# A nanobody against pyridoxamine 5'-phosphate oxidase

The starting design was a nanobody (VHH) seated across a helix and the neighbouring strands of pyridoxamine 5'-phosphate oxidase from Bdellovibrionota. None of these binders was made or assayed; all structures and binding effects were computed.

Target: MTSVPFQNPYDFFSSCFDQAKAAGLPQHDSMVLITATKDARPSGRMVLLKGVVFNQDFRFFTNYESRKAGELIENPRAQLLFYWPHLGRQIRVEGAIEKLSAEDSGAYWNSRGRGSQIGAVASEQSHPLDSYEAMETRVAELTRSFEGQPIPRPERWGGFALKAEYFEFWEDRVNRLHERFTYQREAGKWKIGRLWP

Starting nanobody: QVQLVESGGGLVQAGGSLRLSCAASGFTFSDYPMYWYRQAPGKEREWVAAIYPSGSSTRYADSVKGRFTISRDNAKNTVYLQMNSLKPEDTAVYYCNVPAFFSFPLGGDYWGQGTQVTVSA

Here is the predicted structure of the unmutated complex.
Amino acid sequence: MTSVPFQNPYDFFSSCFDQAKAAGLPQHDSMVLITATKDARPSGRMVLLKGVVFNQDFRFFTNYESRKAGELIENPRAQLLFYWPHLGRQIRVEGAIEKLSAEDSGAYWNSRGRGSQIGAVASEQSHPLDSYEAMETRVAELTRSFEGQPIPRPERWGGFALKAEYFEFWEDRVNRLHERFTYQREAGKWKIGRLWP
Amino acid sequence: QVQLVESGGGLVQAGGSLRLSCAASGFTFSDYPMYWYRQAPGKEREWVAAIYPSGSSTRYADSVKGRFTISRDNAKNTVYLQMNSLKPEDTAVYYCNVPAFFSFPLGGDYWGQGTQVTVSA
Repeated sequence: MTSVPFQNPYDFFSSCFDQAKAAGLPQHDSMVLITATKDARPSGRMVLLKGVVFNQDFRFFTNYESRKAGELIENPRAQLLFYWPHLGRQIRVEGAIEKLSAEDSGAYWNSRGRGSQIGAVASEQSHPLDSYEAMETRVAELTRSFEGQPIPRPERWGGFALKAEYFEFWEDRVNRLHERFTYQREAGKWKIGRLWP
Repeated sequence: QVQLVESGGGLVQAGGSLRLSCAASGFTFSDYPMYWYRQAPGKEREWVAAIYPSGSSTRYADSVKGRFTISRDNAKNTVYLQMNSLKPEDTAVYYCNVPAFFSFPLGGDYWGQGTQVTVSA
């Protein structure tokens, strides 16, 4: 017990995240989102972690029509992987995925700057983009058309919540004697363990 | 709605101590981490300390480690910063904070108005 830094893995994650931010690590909030189809074909890509609700979930936002979103809807399980090489740290968070309610996605949308909202409205991921200039023109048109008005959230844009069931905290050590703390959700409590390298 | 009100600042001689308080209202205080930041004249706001919702987990910036202690009283909805062995370079406006990243259900980034700490040589 005295060798385990934290009893609660949300506290542990948040401490590590704060350390990465304080160290000035570029893209400290970037993570690999790992998904799979029902027939176990894996897929991964970088996404930004947008929030943590303590003892509840990890939140990110995307286009619901994207490949990653389609896989999450079909097979609602994922892993998040954080790697901060400057600190010699890796964190894995694994669990079930739920689509955020329209209310929760709307609340986050309303907290975004207007430029980011316009960018999301202008983005047509299912449509070819003919040029960067065409994108700039579209953004300018939307900015003018929404001047002085709230920008509504597109239905295709929204959030997912990962309800964590497993954490692994990995820390690099001399001679590859890495420390690995595990937290497994069991009957409403966290079972804390250690793994050898 | 969400309000954070700092108090306890003042003028103190080097080597002295102060205890800052931050009274919080408008949310379920015990569910959220609480942070202290400070901003010296002409400098960017810098993180000082954090206390996580379990209450036993704390973090400190290297510049204050061993001298400052963050604590919380969930019954009083208050976070504290005990500052000992104060130095002139600790002179700053001190702010308590619940950052947007960890306050998702609250809908934003929340700061108090700050309390001035001045440490004379």

Numbering runs sequentially along each chain, with no antibody scheme. The binder's CDR2 lay along the helix carrying target D11, S14, S15 and D18, while CDR1 reached target D18 and F54. CDR3 laid three phenylalanines on the strands and the helix edge, and made a backbone hydrogen bond with target V52.

## The aromatic contacts

The first candidate carried Y52F in CDR2, where the tyrosine rested on target D11, S14 and S15 and hydrogen-bonded to D18. It was predicted to bind much more weakly than the start, which remained the baseline. No reliable pose emerged, possibly because this polar stretch of helix needed a hydrogen-bonding partner.

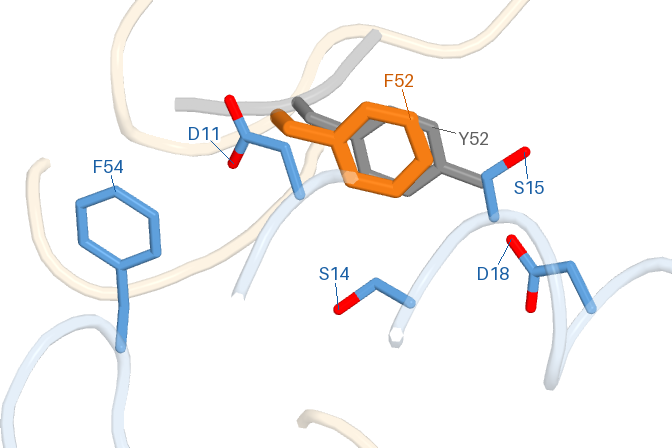
Y52F, with the old side chain in gray, the new one in orange, and target D11, S14, S15 and D18 in blue. Here and below, any dashes link polar atoms that lie close in one sampled model; a bond that most other predictions lack is treated as absent in the text.

F104E replaced the CDR3 ring that lay against target R59, F61 and Y108. The modelled interface deteriorated sharply, and the binder could not be placed with confidence. Even beside an arginine, glutamate was probably a poor substitute for a broad nonpolar face.

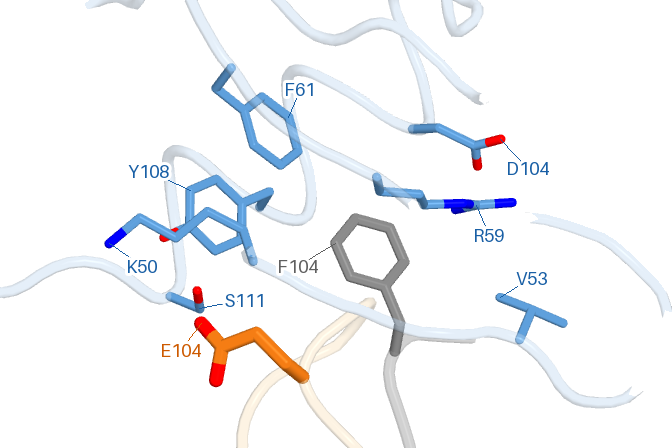
F104E beside target R59, F61 and Y108.

F102Y added a hydroxyl to the CDR3 ring touching target S14, V52 and F54. Predicted binding became much tighter, and this candidate became the baseline. The tyrosine kept those contacts, reached target D18, and hydrogen-bonded to both D18 and the S14 backbone. It appeared to suit a boundary between greasy and polar surfaces.

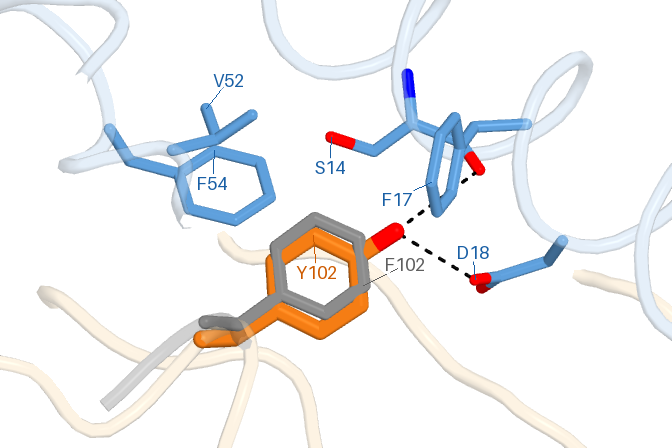
F102Y among target S14, D18, V52 and F54.

F101V shortened the adjacent side chain, which had contacted target F17, L49, K50, G51 and V52. The modelled interface improved, and the edit joined F102Y in the baseline. Valine retained target F17, G51 and the backbone bond to V52, while binder Y52 and R59 gained hydrogen bonds to target S15. The smaller residue may have let the nanobody settle differently, although binder R59 and F104 gave up some packing.

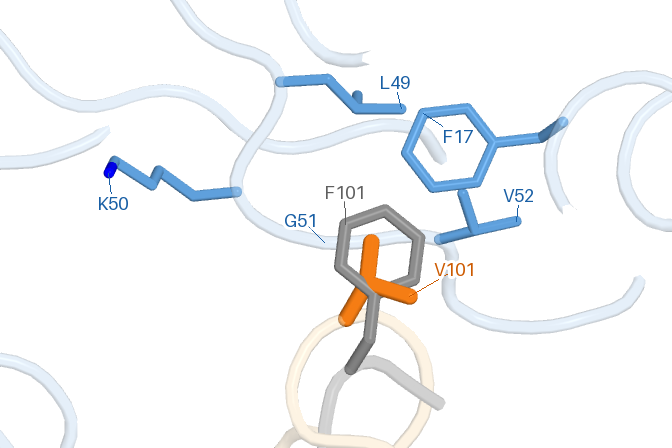
F101V against target F17, L49, K50, G51 and V52.

## Around target V53, F54 and D18

Next came P105Y in CDR3. The proline had touched target V53 at the start but had no consistent contact in the baseline. This candidate was predicted to bind far more weakly. Tyrosine met target V53 and hydrogen-bonded to target R59, while binder F104 lost a contact with target G51. Proline's restraint on the loop may have mattered more than the added contacts.

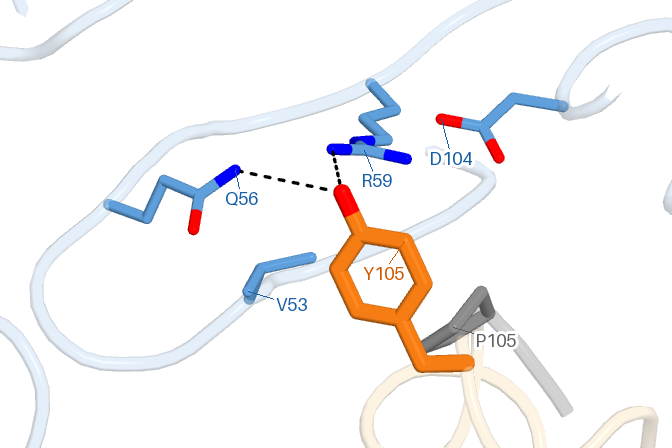
P105Y near target V53, Q56 and R59.

Y102I exchanged the tyrosine spanning target S14, D18, V52 and F54 for a branched aliphatic residue. The modelled interface deteriorated badly. Isoleucine reached only S14 and V52, and binder P33 and Y52 also came away from target F54. A new salt bridge from binder D109 to target K21 apparently could not compensate for the missing ring and hydroxyl.

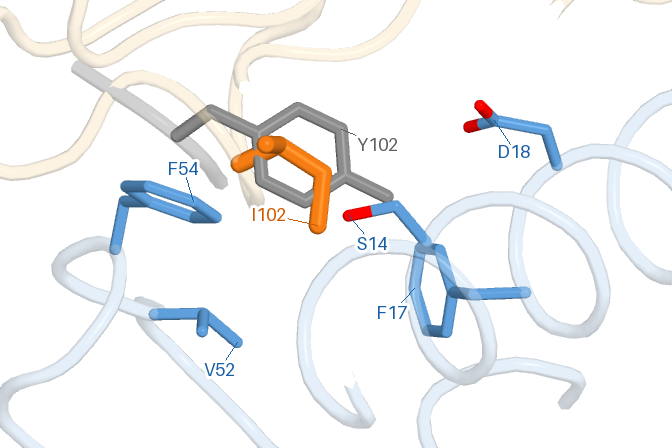
Y102I with target S14, D18, V52 and F54.

In CDR1, P33R replaced a proline resting on target F54. Predicted binding was much weaker than for the baseline. Arginine hydrogen-bonded to target S14 but left F54, and binder Y52 lost its contacts with target S14, S15 and F54. The long side chain probably crowded its neighbour.

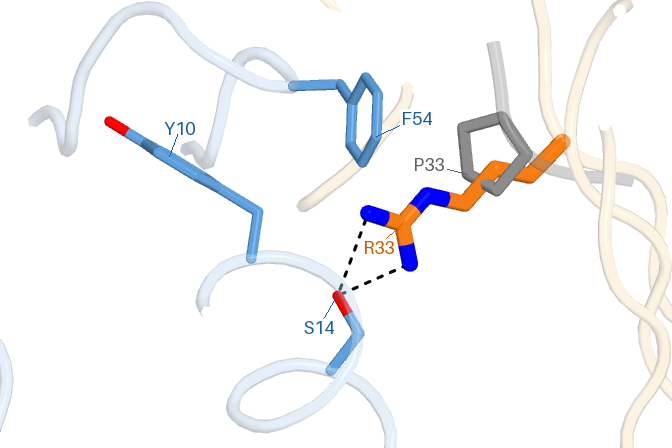
P33R beside target Y10, S14 and F54.

Y102D put a carboxylate where the tyrosine had covered target V52 and F54 and bonded to D18. The candidate was predicted to bind far more weakly, and it had no dependable pose. Lost packing and repulsion from target D18 were plausible causes.

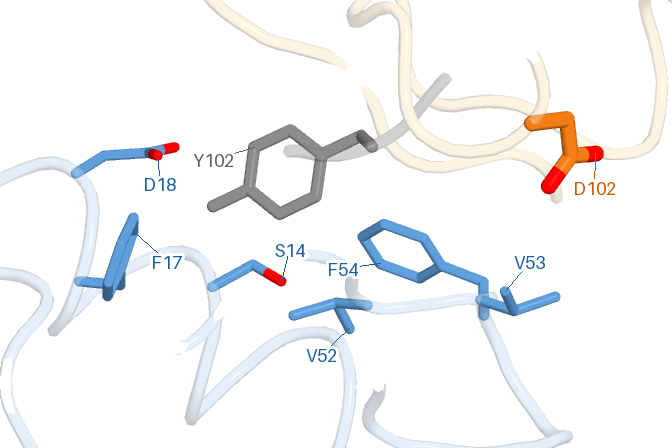
Y102D laid onto the earlier design's pose, with target S14, D18, V52 and F54.

Y102F removed only the hydroxyl that bonded to target D18. The modelled interface deteriorated, though less than with isoleucine or aspartate. Phenylalanine sat against target S14, F17, V52 and F54 without engaging D18. Together, the variants suggested that the ring and the hydroxyl each contributed.

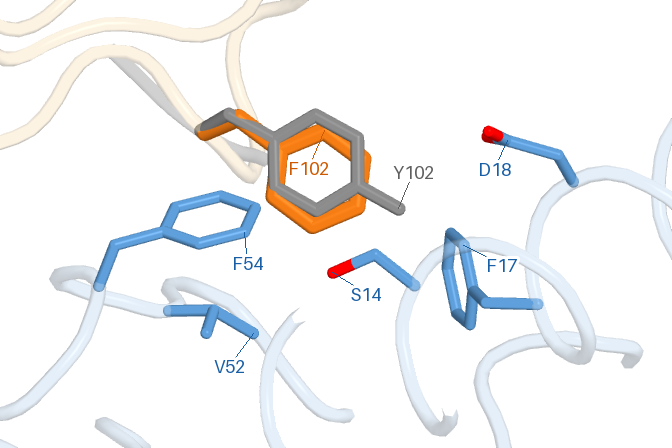
Y102F among target S14, F17, D18, V52 and F54.

Y35K changed the CDR1 tyrosine that both touched and hydrogen-bonded to target D18. Predicted binding weakened greatly, leaving no trustworthy pose to inspect. Lysine could in principle pair with aspartate, but a flexible charged chain perhaps could not replace a ring holding its donor in position.

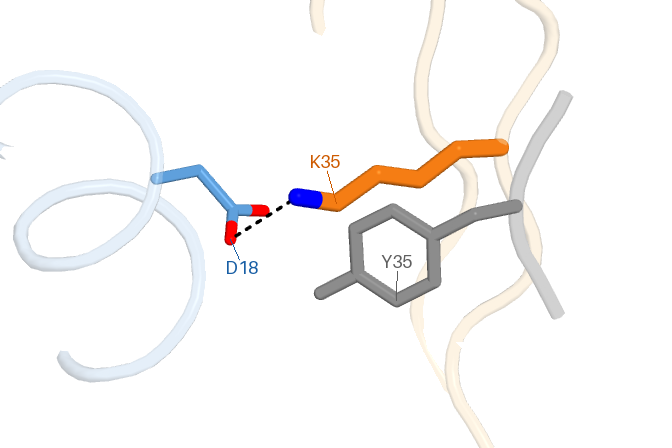
Y35K next to target D18.

P105L tried an aliphatic side chain at the CDR3 proline, which still lacked a regular partner on the target. This candidate was predicted to bind more weakly than the baseline. Leucine did touch target V53, so the result again hinted that proline served the shape of the loop.

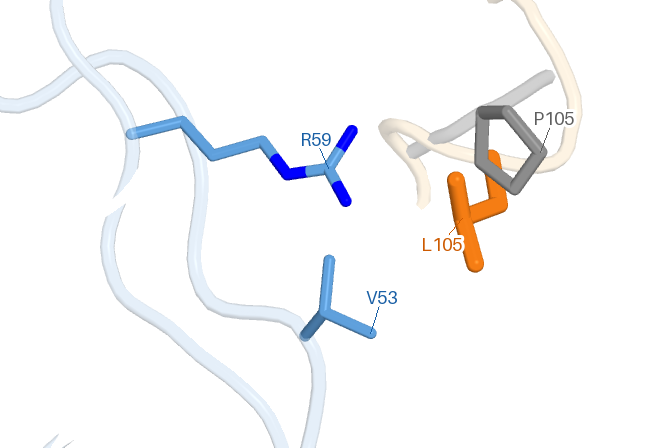
P105L near target V53 and R59.

With P33Y, an aromatic residue took the place of the proline on target F54. The modelled interface deteriorated. Tyrosine contacted target S14 and F54 and hydrogen-bonded to S14 and the Y10 backbone. However, binder Y52 and Y102 both lost target F54, and Y102 lost its packing against target D18, suggesting that the new ring displaced more useful contacts.

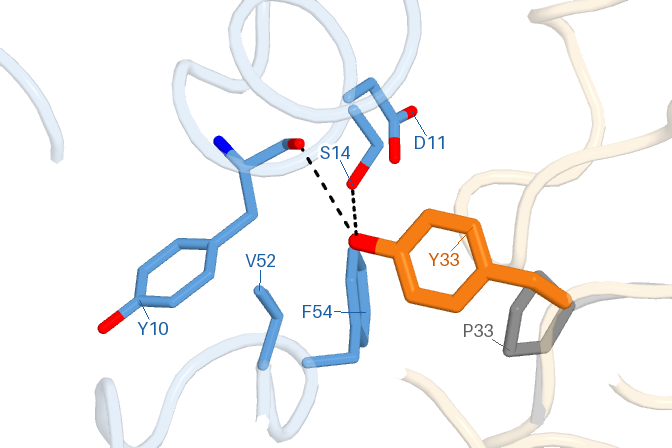
P33Y with target Y10, S14 and F54.

P33W put a still larger ring at the same contact with target F54. Binding was predicted to be much weaker than for the baseline. Tryptophan spread over target Y10, S14, V52 and F54 and hydrogen-bonded to D11 and S14. Meanwhile binder Y52 lost target S14 and F54, and binder S57 lost its bond to target D11. Bulk here again seemed to come at the neighbours' expense.

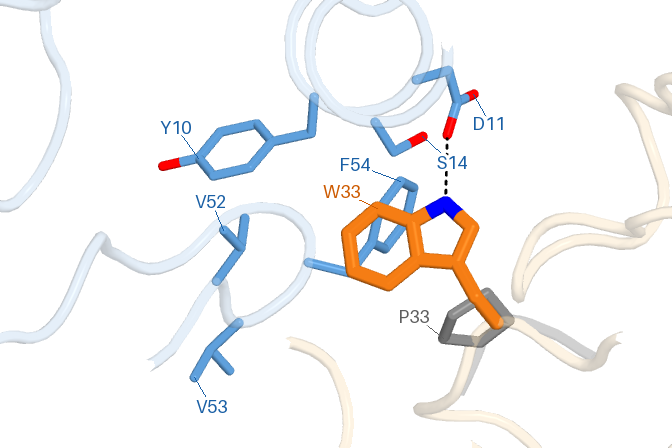
P33W against target Y10, D11, S14, V52 and F54.

## CDR2 and target D11

Y52N shrank the tyrosine that now lay on target D11, S14 and F54 and bonded to the S15 backbone. The candidate was predicted to bind more tightly and became the baseline. Asparagine touched and hydrogen-bonded to target D11. Binder R59 traded its bond to target S15 for a salt bridge with D18, while binder S57 lost target F6 and its bond to D11. A neutral hydrogen-bonding group may have mattered more here than a ring, consistent with Y52F, although that edit was made on an earlier baseline.

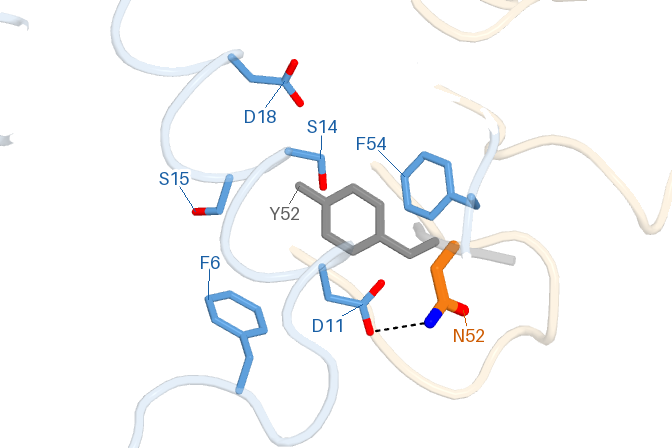
Y52N beside target D11, S14, S15 and D18.

N52R replaced that asparagine and its hydrogen bond to target D11 with a long, positively charged side chain. The modelled interface deteriorated severely. Arginine formed a salt bridge with target D11 and reached F54, but binder Y102 lost F54 and binder S57 lost D11. The charge pairing was probably outweighed by the disturbance around it.

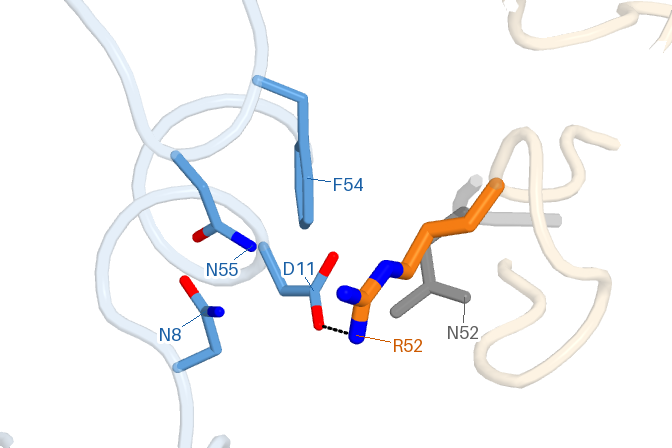
N52R near target N8, D11 and F54.

## The whole interface

The best design combined Y52N, F101V and F102Y. It was predicted to bind much more tightly than the start, and its interface was modelled with confidence.

Final nanobody: QVQLVESGGGLVQAGGSLRLSCAASGFTFSDYPMYWYRQAPGKEREWVAAINPSGSSTRYADSVKGRFTISRDNAKNTVYLQMNSLKPEDTAVYYCNVPAVYSFPLGGDYWGQGTQVTVSA

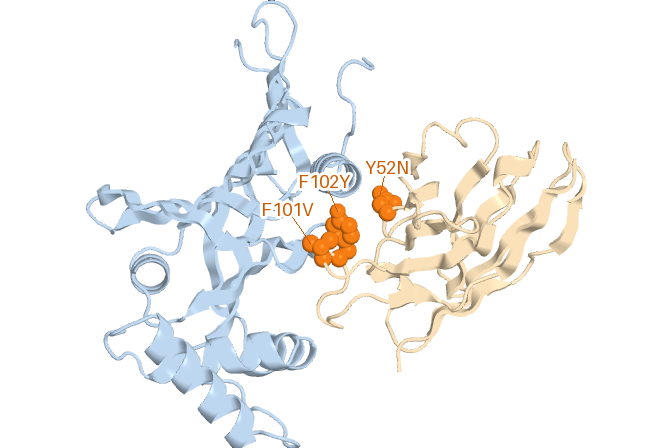
The final complex, with the target in pale blue, the binder in pale orange, and the side chains changed by Y52N, F101V and F102Y as orange spheres.

The predictions favored a binder that met the target's acidic helix with well-placed polar groups. Binder Y35, R59 and Y102 converged on target D18, and a compact, neutral donor at binder position 52 served target D11. Tyrosine was preferred at binder position 102, where its ring could also cover target V52 and F54.

On the strands, the models favored nonpolar packing. Valine at binder position 101 kept the backbone bond to target V52 and, in the final complex, touched F17, L49 and G51. Binder F104 supplied an aromatic face for target R59, F61 and Y108.

The predictions argued against larger replacements for binder P33 and P105, and against the charged residues tried at binder positions 33, 35, 52, 102 and 104. They gave little reward for extra contacts from a bulky side chain, especially one that drew its neighbours off target F54.